# Substitutions in a nanobody against a cadherin domain

The target is a cadherin domain of Cadherin EGF LAG seven-pass G-type receptor 3.

Target sequence: QSAHYSVSVNEDRPMGSTIVVISASDDDVGENARITYLLEDNLPQFRIDADSGAITLQAPLDYEDQVTYTLAITARDNGIPQKADTTYVEVMVNDVNDNAPQF

Starting nanobody, numbered sequentially along the chain: EVQLVESGGGLVQPGGSLTLSCAASGFTISNYTMAWYRQAPGKKRELVAGILDDDLILYMDSVKGRFTISRDNAKNSVYLQMNSLRAEDTAVYYCARYQEAGGLSLHKVDSWGQGTLVTVSS

A model of the two together, with the target as the first chain:
């Protein structure tokens, strides 16, 4: 089953910082299964740690360039047969840097 | 001792509003991700909203635009403003503290409150 969540993040969030940690629920995978995480889409701004599910910022966010990103995160167990589930997180970029006053 | 005490639940008509409060003791809320979860009868407990700091806030899509999570560090409290309430919002609402920053992980919650009941009924 898919969960849909939205996270708001300021555009000046430091590079390399964690913006969200995704974990599979008991319903999605077996209780003792090892879980591996991946991002389905090639988004250079984000990376997921395959073991922890932590999503980190890898490139600058720019509110004027792109205000939303949709992250499709797949959790896979190591069972036979393998079970997998995909969660969607929308990242909303906030404009925290008002431009310097215009002259 | 870590304690989370929820309040503000009650009976409200559809379209109404409620403010839930979570008073925390035994730790400083600004150092943790705090969240609200809810559990309707016969359903699994689900994450409603989370706040790490003022620039990292998460909402369940079905409540986005209607609910607002906030915190008051001086009062060591977390709030959930619920507007435009619907029958589907009926649940026991729980305040939660995560052990580490961020996340949608139930196994990362290390402290729960006792819950406050919200009933939305005509």
């Amino acid at each position: 089953q898919s969960a849909h969540y939205s996270v708001s993040v300021n555009e000046d969030r430091p590079m390399g910082s964690t913006i969200v940690v995704i974990s599979a629920s008991d319903d999605d995978v077996g209780e003792n299964a090892r879980i591996t995480y991946l991002l389905e889409d090639n988004l250079p701004q984000f990376r997921i740690d395959a073991d922890s599910g932590a999503i980190t910022l890898q490139a600058p966010l720019d509110y004027e360039d792109q205000v939303t990103y949709t992250l499709a995160i797949t959790a896979r167990d190591n069972g036979i047969p393998q079970k997998a589930d995909t969660t969607y997180v929308e990242v909303m970029v906030n404009d925290v840097n008002d431009n310097a006053p215009q002259f | 001792e870590v304690q989370l005490v929820e309040s503000g639940g009650g009976l409200v008509q559809p379209g109404g509003s409620l403010t839930l409060s979570c008073a925390a003791s035994g730790f400083t809320i600004s150092n943790y991700t705090m969240a609200w979860y809810r559990q309707a009868p016969g359903k699994k407990r689900e994450l409603v909203a989370g706040i790490l700091d003022d620039d990292l806030i998460l909402y369940m899509d079905s409540v986005k635009g209607r609910f607002t999570i906030s915190r008051d560090n001086a009062k060591n409290s977390v709030y959930l403003q619920m507007n435009s309430l619907r029958a589907e919002d009926t649940a026991v609402y729980y305040c939660a503290r995560y052990q580490e920053a961020g996340g949608l992980s139930l196994h990362k919650v290390d402290s729960w409150g006792q819950g406050t009941l919200v009933t939305v009924s005509s």

All structures and binding outcomes here come from computation, with no experimental measurement behind them.

Round 1. L56Q, in the nanobody's CDR2, is predicted to bind worse than the starting design. It trades a hydrophobic side chain for a polar amide. Neither molecule can be placed reliably on the target, so contacts cannot explain the difference, and we keep the starting design.

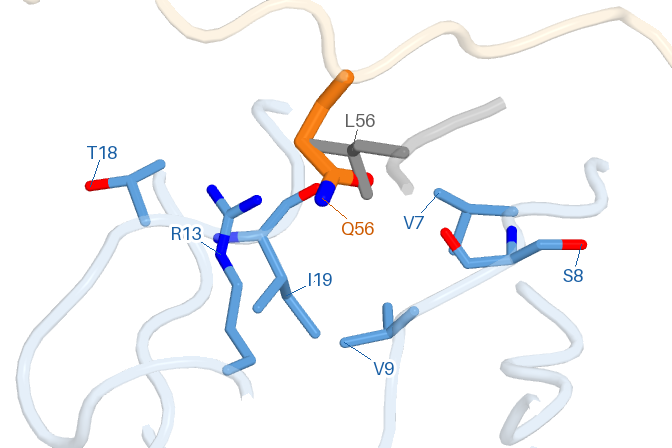
L56Q near target Val7, Val9, Arg13 and Ile19, with the old side chain in gray, the new one in orange and target residues in blue. Here and below, any dashes link polar atoms that lie close in one sampled model; the discussion ignores those that don't recur across predictions.

Round 2. With L56G, predicted affinity falls relative to the starting design. Glycine removes the side chain and loosens the backbone. Both replacements so far give up hydrophobic surface, which may be what matters, but the binding geometry is still uncertain. Leu56 stays.

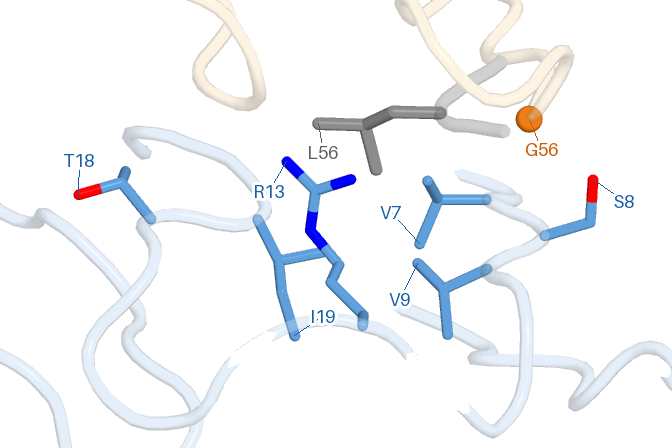
L56G beside target Val7, Ser8, Val9 and Ile19.

Round 3. L58T, further along CDR2, is predicted to bind more weakly. Threonine is shorter and more polar than leucine, though without a trustworthy model of the complex we cannot tie the loss to any contact. The starting sequence remains the best design so far.

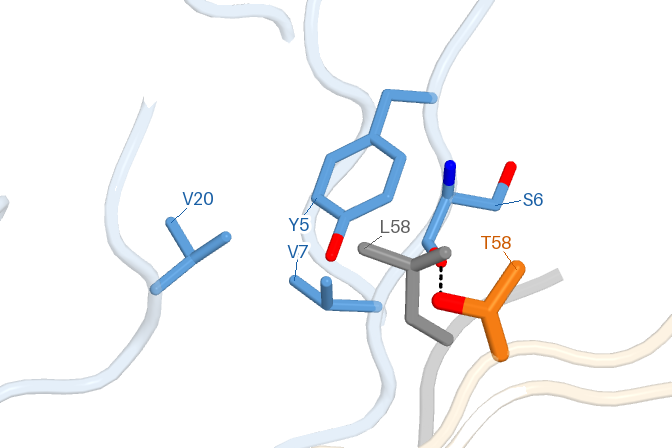
L58T with target Tyr5, Ser6, Val7 and Val20.

Round 4. D53W lowers predicted affinity. A small acidic side chain in CDR2 becomes a bulky aromatic one, and the nanobody still has no well-defined position on the target. There are no dependable contacts to interpret, and the substitution is dropped.

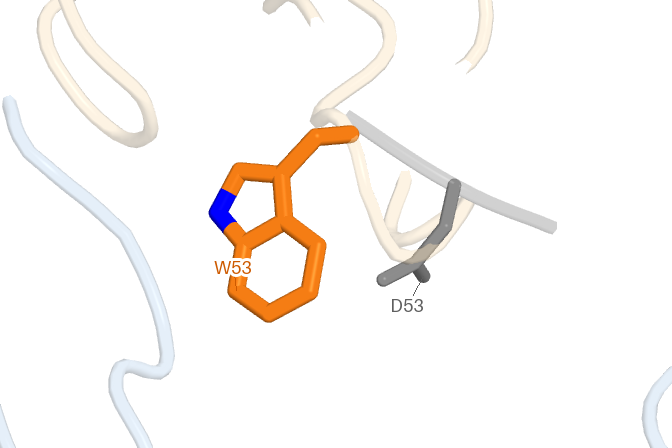
D53W, with the old binder laid onto the new pose and no target residue close enough to draw.

Round 5. D53E+G102Y+G103S is predicted to bind far better and becomes the best design so far. The nanobody now settles into a defined orientation. In CDR2, Glu53 forms a salt bridge with target Arg13. In CDR3, Tyr102 rests against target Thr18 and makes a backbone-to-backbone hydrogen bond with target Val21, a residue that Ser103 only grazes. Glutamate reaches further than aspartate, and replacing consecutive glycines may stiffen the loop for backbone pairing. Either could contribute, but the substitutions arrive together and none can take the credit alone.

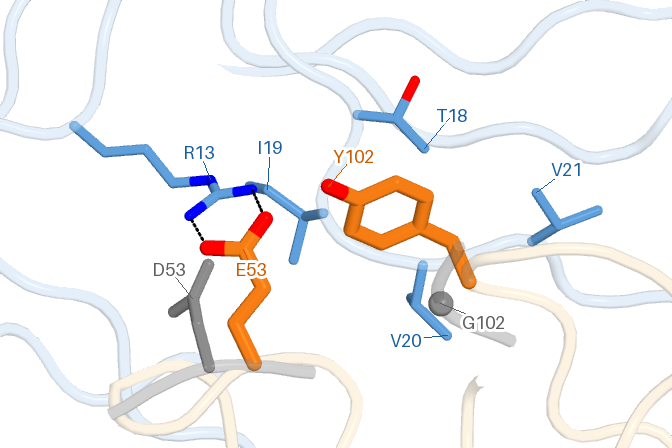
G102Y and D53E with target Arg13, Thr18, Ile19, Val20 and Val21.

Round 6. The modelled interface deteriorates with H107R, in CDR3. His107 lies against target Ser23, whereas the arginine reaches target Asp26 and Glu31 and forms salt bridges with both. Meanwhile the nanobody's Ser105 loses its own packing against Ser23. Exposed charge pairs must compete with water, so the new bridges may not repay the lost packing. We keep His107.

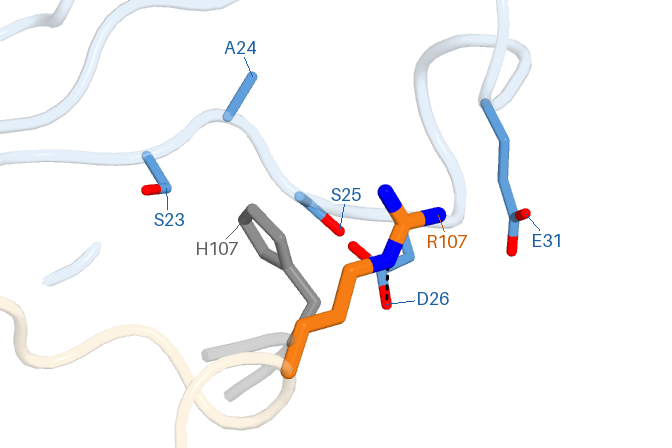
H107R near target Ser23, Asp26 and Glu31.

Round 7. Predicted affinity rises with S105R, which is carried forward. Ser105 in CDR3 touches target Ser23 and hydrogen-bonds to its backbone. Arg105 instead lies along target Val21, Ile22 and Asp26, forming a salt bridge with Asp26 and a hydrogen bond with target Tyr37. Arginine probably suits this mixed surface because its aliphatic stem can cover hydrophobic residues while its charged tip reaches polar partners.

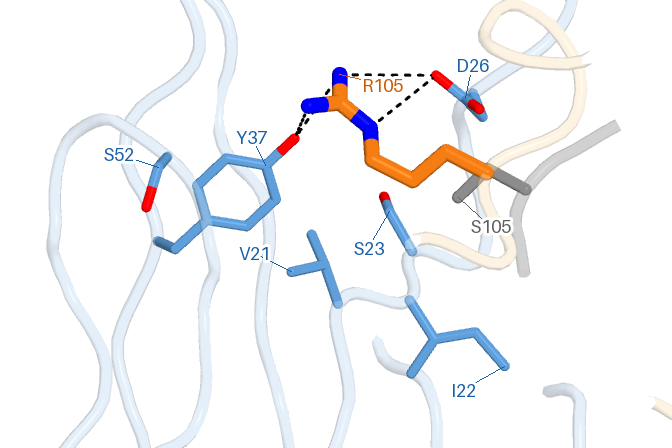
S105R among target Val21, Ile22, Ser23, Asp26 and Tyr37.

Round 8. Y59H+L104H+L106R is predicted to bind far more weakly. In the best design so far, Tyr59 of CDR2 pairs its backbone with target Ser6. In CDR3, Leu104 covers target Val20 and pairs with the backbone of Val21, while Leu106 leans on target Asp27. The variant has no reliable placement and is discarded. Losing the hydrophobic cover over Val20 is a plausible cause, but it cannot be separated from the other changes.

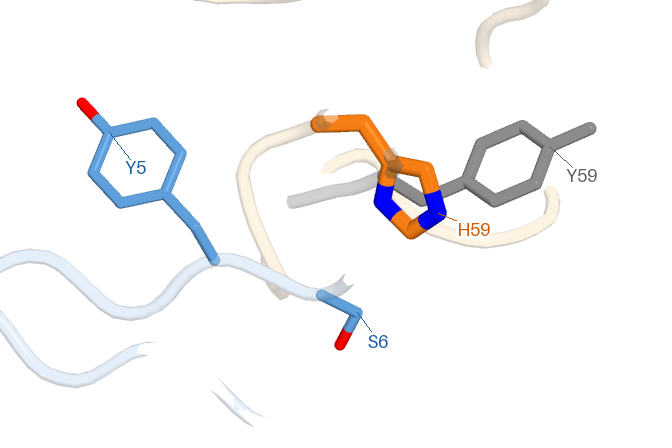
Y59H next to target Tyr5 and Ser6.

Round 9. A101P leaves predicted affinity essentially unchanged. Neither alanine nor proline at this CDR3 position makes a lasting contact with the target. A salt bridge appears elsewhere, between framework Lys44 and target Asp27, without any clear net benefit. The loop seems to tolerate proline's restricted backbone, but Ala101 is retained.

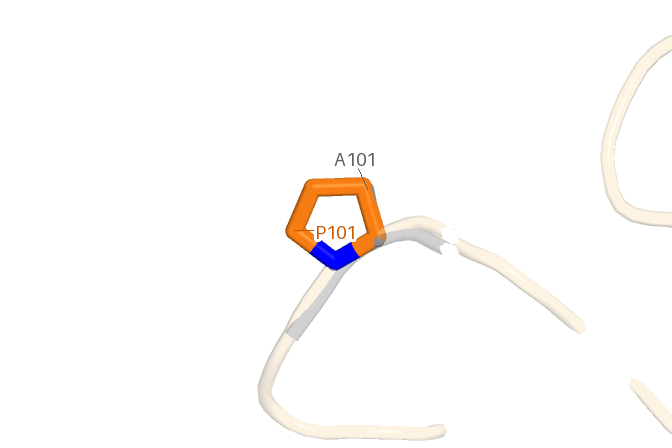
A101P, with no target residue near enough to be shown.

Round 10. With L56Y, the modelled interface deteriorates sharply. Leu56 makes a hydrophobic contact with target Ile19 in the best design so far, and the tyrosine variant no longer docks convincingly. The larger, rigid ring with its polar hydroxyl may fit poorly in a space that accommodates leucine. Leu56 is kept.

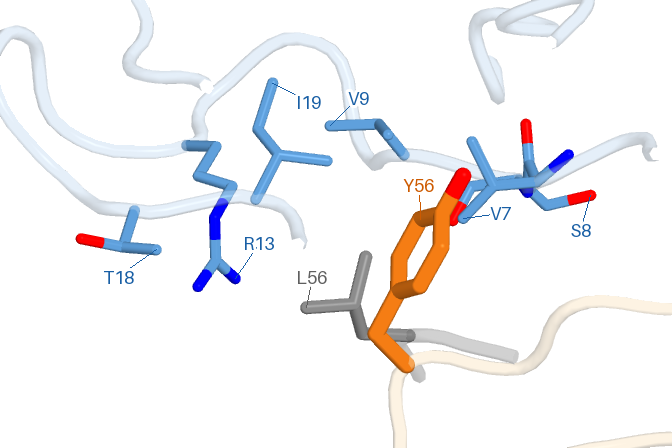
L56Y laid onto the earlier design's pose, near target Val7, Val9, Arg13 and Ile19.

Round 11. L56V is predicted to bind far worse and is also dropped. The defined binding geometry disappears, although valine is aliphatic too. It is shorter and branches closer to the backbone, so it may not reach target Ile19. Taken with glutamine, glycine and tyrosine, this suggests that position 56 depends on leucine's particular length and shape as well as its hydrophobicity.

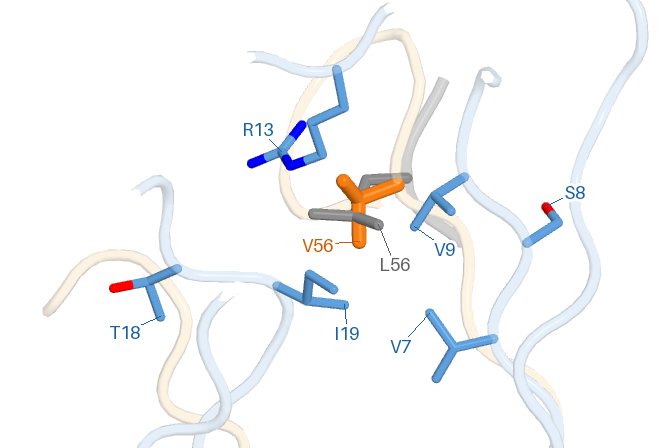
L56V with target Val7, Val9, Thr18 and Ile19.

Round 12. Predicted affinity falls steeply with H107G. His107 by now only brushes target Asp26, yet the glycine variant cannot be positioned with confidence. So slight a contact does not explain so large a loss. Histidine may help hold CDR3 in shape where glycine lets it move, and it stays in the design.

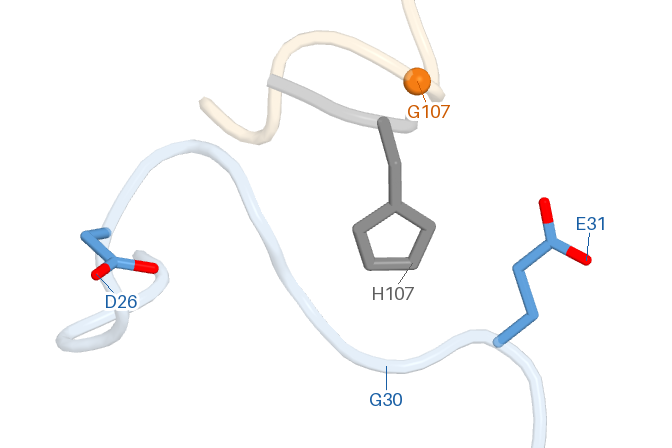
H107G near target Asp26, Gly30 and Glu31.

Round 13. L52M+L56M+L58D is predicted to bind much more weakly. These CDR2 leucines form a hydrophobic patch: Leu52 meets target Val20, Leu56 meets target Ile19, and Leu58 sits against target Tyr5, Val7 and Ile22. With all of them replaced, no dependable complex emerges. Burying aspartate against that nonpolar surface should be costly, though the more flexible methionines may share the blame. The leucines are retained.

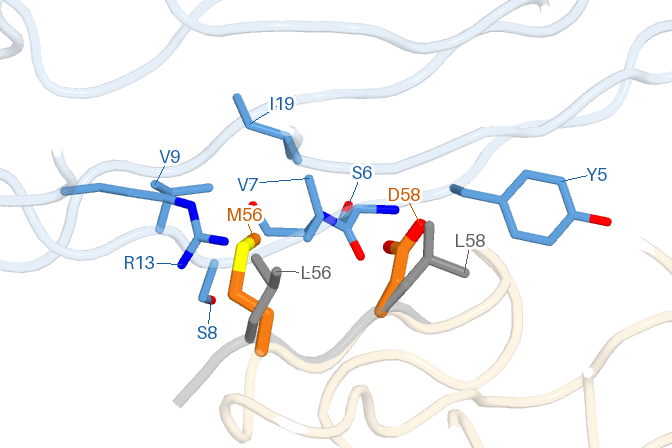
L58D and L56M laid onto the earlier design's pose, with target Tyr5, Val7, Val9 and Ile19.

Round 14. Y98M is predicted to bind more tightly and gives the new best design so far. The position lies near the base of CDR3, and neither tyrosine nor methionine there touches the target consistently, so direct contacts do not account for the gain. A slimmer, more adaptable side chain might let the loop settle better, but that is conjecture.

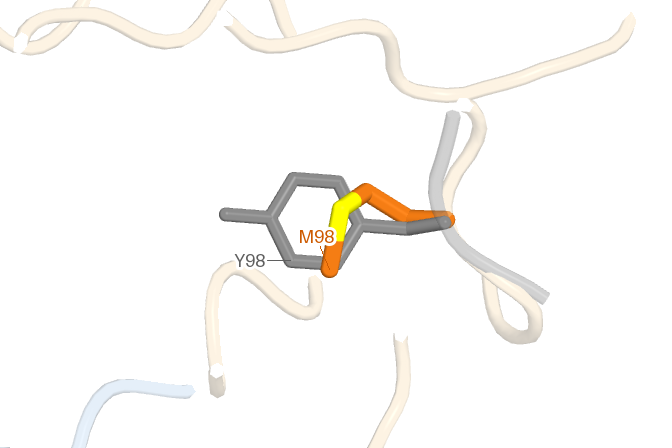
Y98M, with no target residue within drawing distance.

Round 15. E100R causes a large fall in predicted affinity. Glu100 in CDR3 has no persistent partner on the target, yet reversing its charge leaves the nanobody without a clear binding mode. Again the contacts offer no explanation. An added positive charge in a loop that already carries Arg105 and Lys108 could disturb its conformation. We keep Glu100.

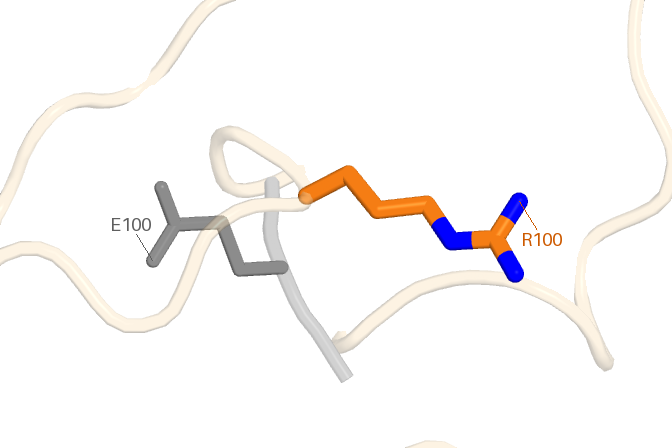
E100R, with no target residue close enough to appear.

Round 16. The modelled interface deteriorates markedly with D55N+I57Y+S103M. In CDR2, Asp55 hydrogen-bonds to target Asn10, whereas Asn55 merely rests against it. Tyr57 preserves the backbone hydrogen bond that Ile57 makes with target Ser8. In CDR3, Met103 contacts target Val21 more fully than serine does, but elsewhere the nanobody's Leu58 loses touch with target Ile22. The lost hydrogen bond and packing may outweigh the new contact, although no single substitution can be blamed. None is carried forward.

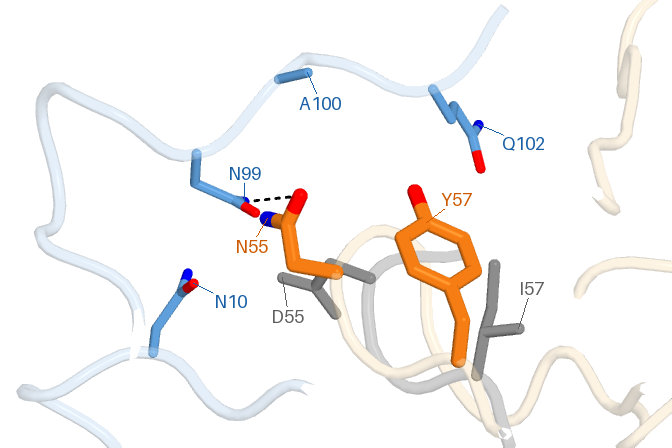
I57Y and D55N with target Asn10, Asn99, Ala100 and Gln102.

Round 17. L52I+E53D+H107R is predicted to bind far worse and is set aside. Ile52 still meets target Val20, Asp53 keeps the salt bridge to target Arg13, and the nanobody's Asp55 gains one to the same arginine. Arg107 skims target Gly30 and Glu31, while His107 in the best design so far has no lasting contact. These contacts do not explain the loss. H107R was unfavorable alone in round 6 and may contribute here, but the conservative substitutions cannot be cleared.

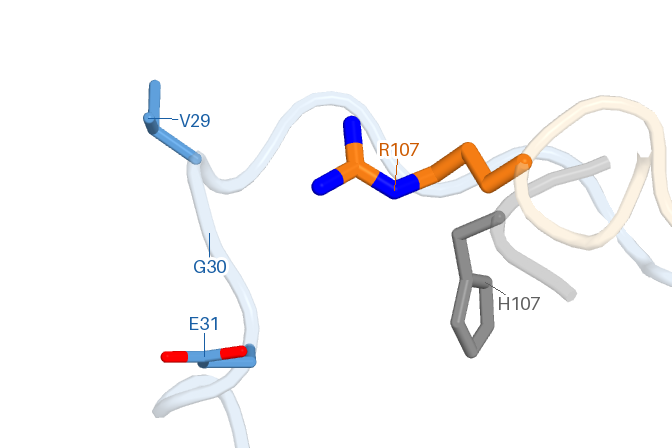
H107R beside target Val29, Gly30 and Glu31.

The best design overall is the one from round 14, carrying D53E+Y98M+G102Y+G103S+S105R. It is predicted to bind far better than the starting nanobody, with moderate confidence in the modelled interface.

Final sequence: EVQLVESGGGLVQPGGSLTLSCAASGFTISNYTMAWYRQAPGKKRELVAGILEDDLILYMDSVKGRFTISRDNAKNSVYLQMNSLRAEDTAVYYCARMQEAYSLRLHKVDSWGQGTLVTVSS

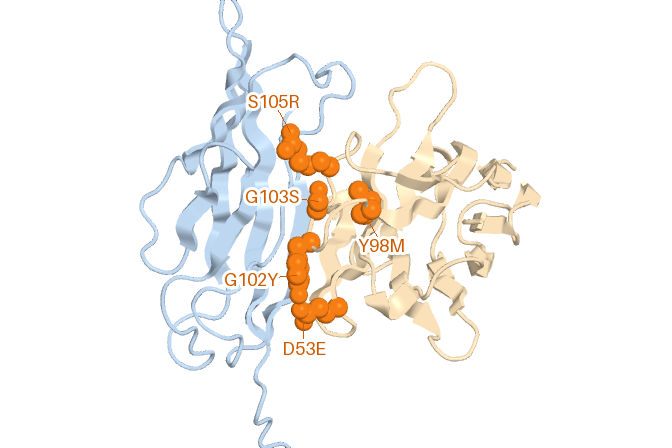
The whole final complex, with the target in pale blue, the nanobody in pale orange and side chains that differ from the start as orange spheres.

The predictions favor a binder that pairs with this target's backbone and covers the hydrophobic side chains nearby. The nanobody's Ile57, Tyr59 and Asp61 make backbone hydrogen bonds along the target strand at Ser8, Ser6 and His4, while Tyr102 and Leu104 pair with target Val21. Leucines at binder positions 52, 56, 58 and 104 cover target Tyr5, Val7, Ile19, Val20 and Ile22, with framework Leu47 and Met60 also against Tyr5. The evidence for leucine specifically is strongest at 56.

Around that core, the models favor polar side chains with matching partners: Glu53 for target Arg13, Asp55 for target Asn10, and framework Lys44 for target Asp26 and Asp27. Glu53 is supported as part of a set with Tyr102 and Ser103, and Lys44 was never varied. Position 105 prefers arginine to serine. In the final model it lies against target Ile22 and Ser23 and hydrogen-bonds to target Tyr37 and the backbone of Ser52. Its earlier salt bridge is gone, so reach and hydrogen bonding may matter as much as charge.

The predictions argue against polar or differently shaped replacements in the leucine patch, and against adding arginine simply because acidic target residues are close. They also favor keeping the nanobody's Met98, Glu100 and His107, which affect predicted affinity despite making little or no contact with the target in the final model.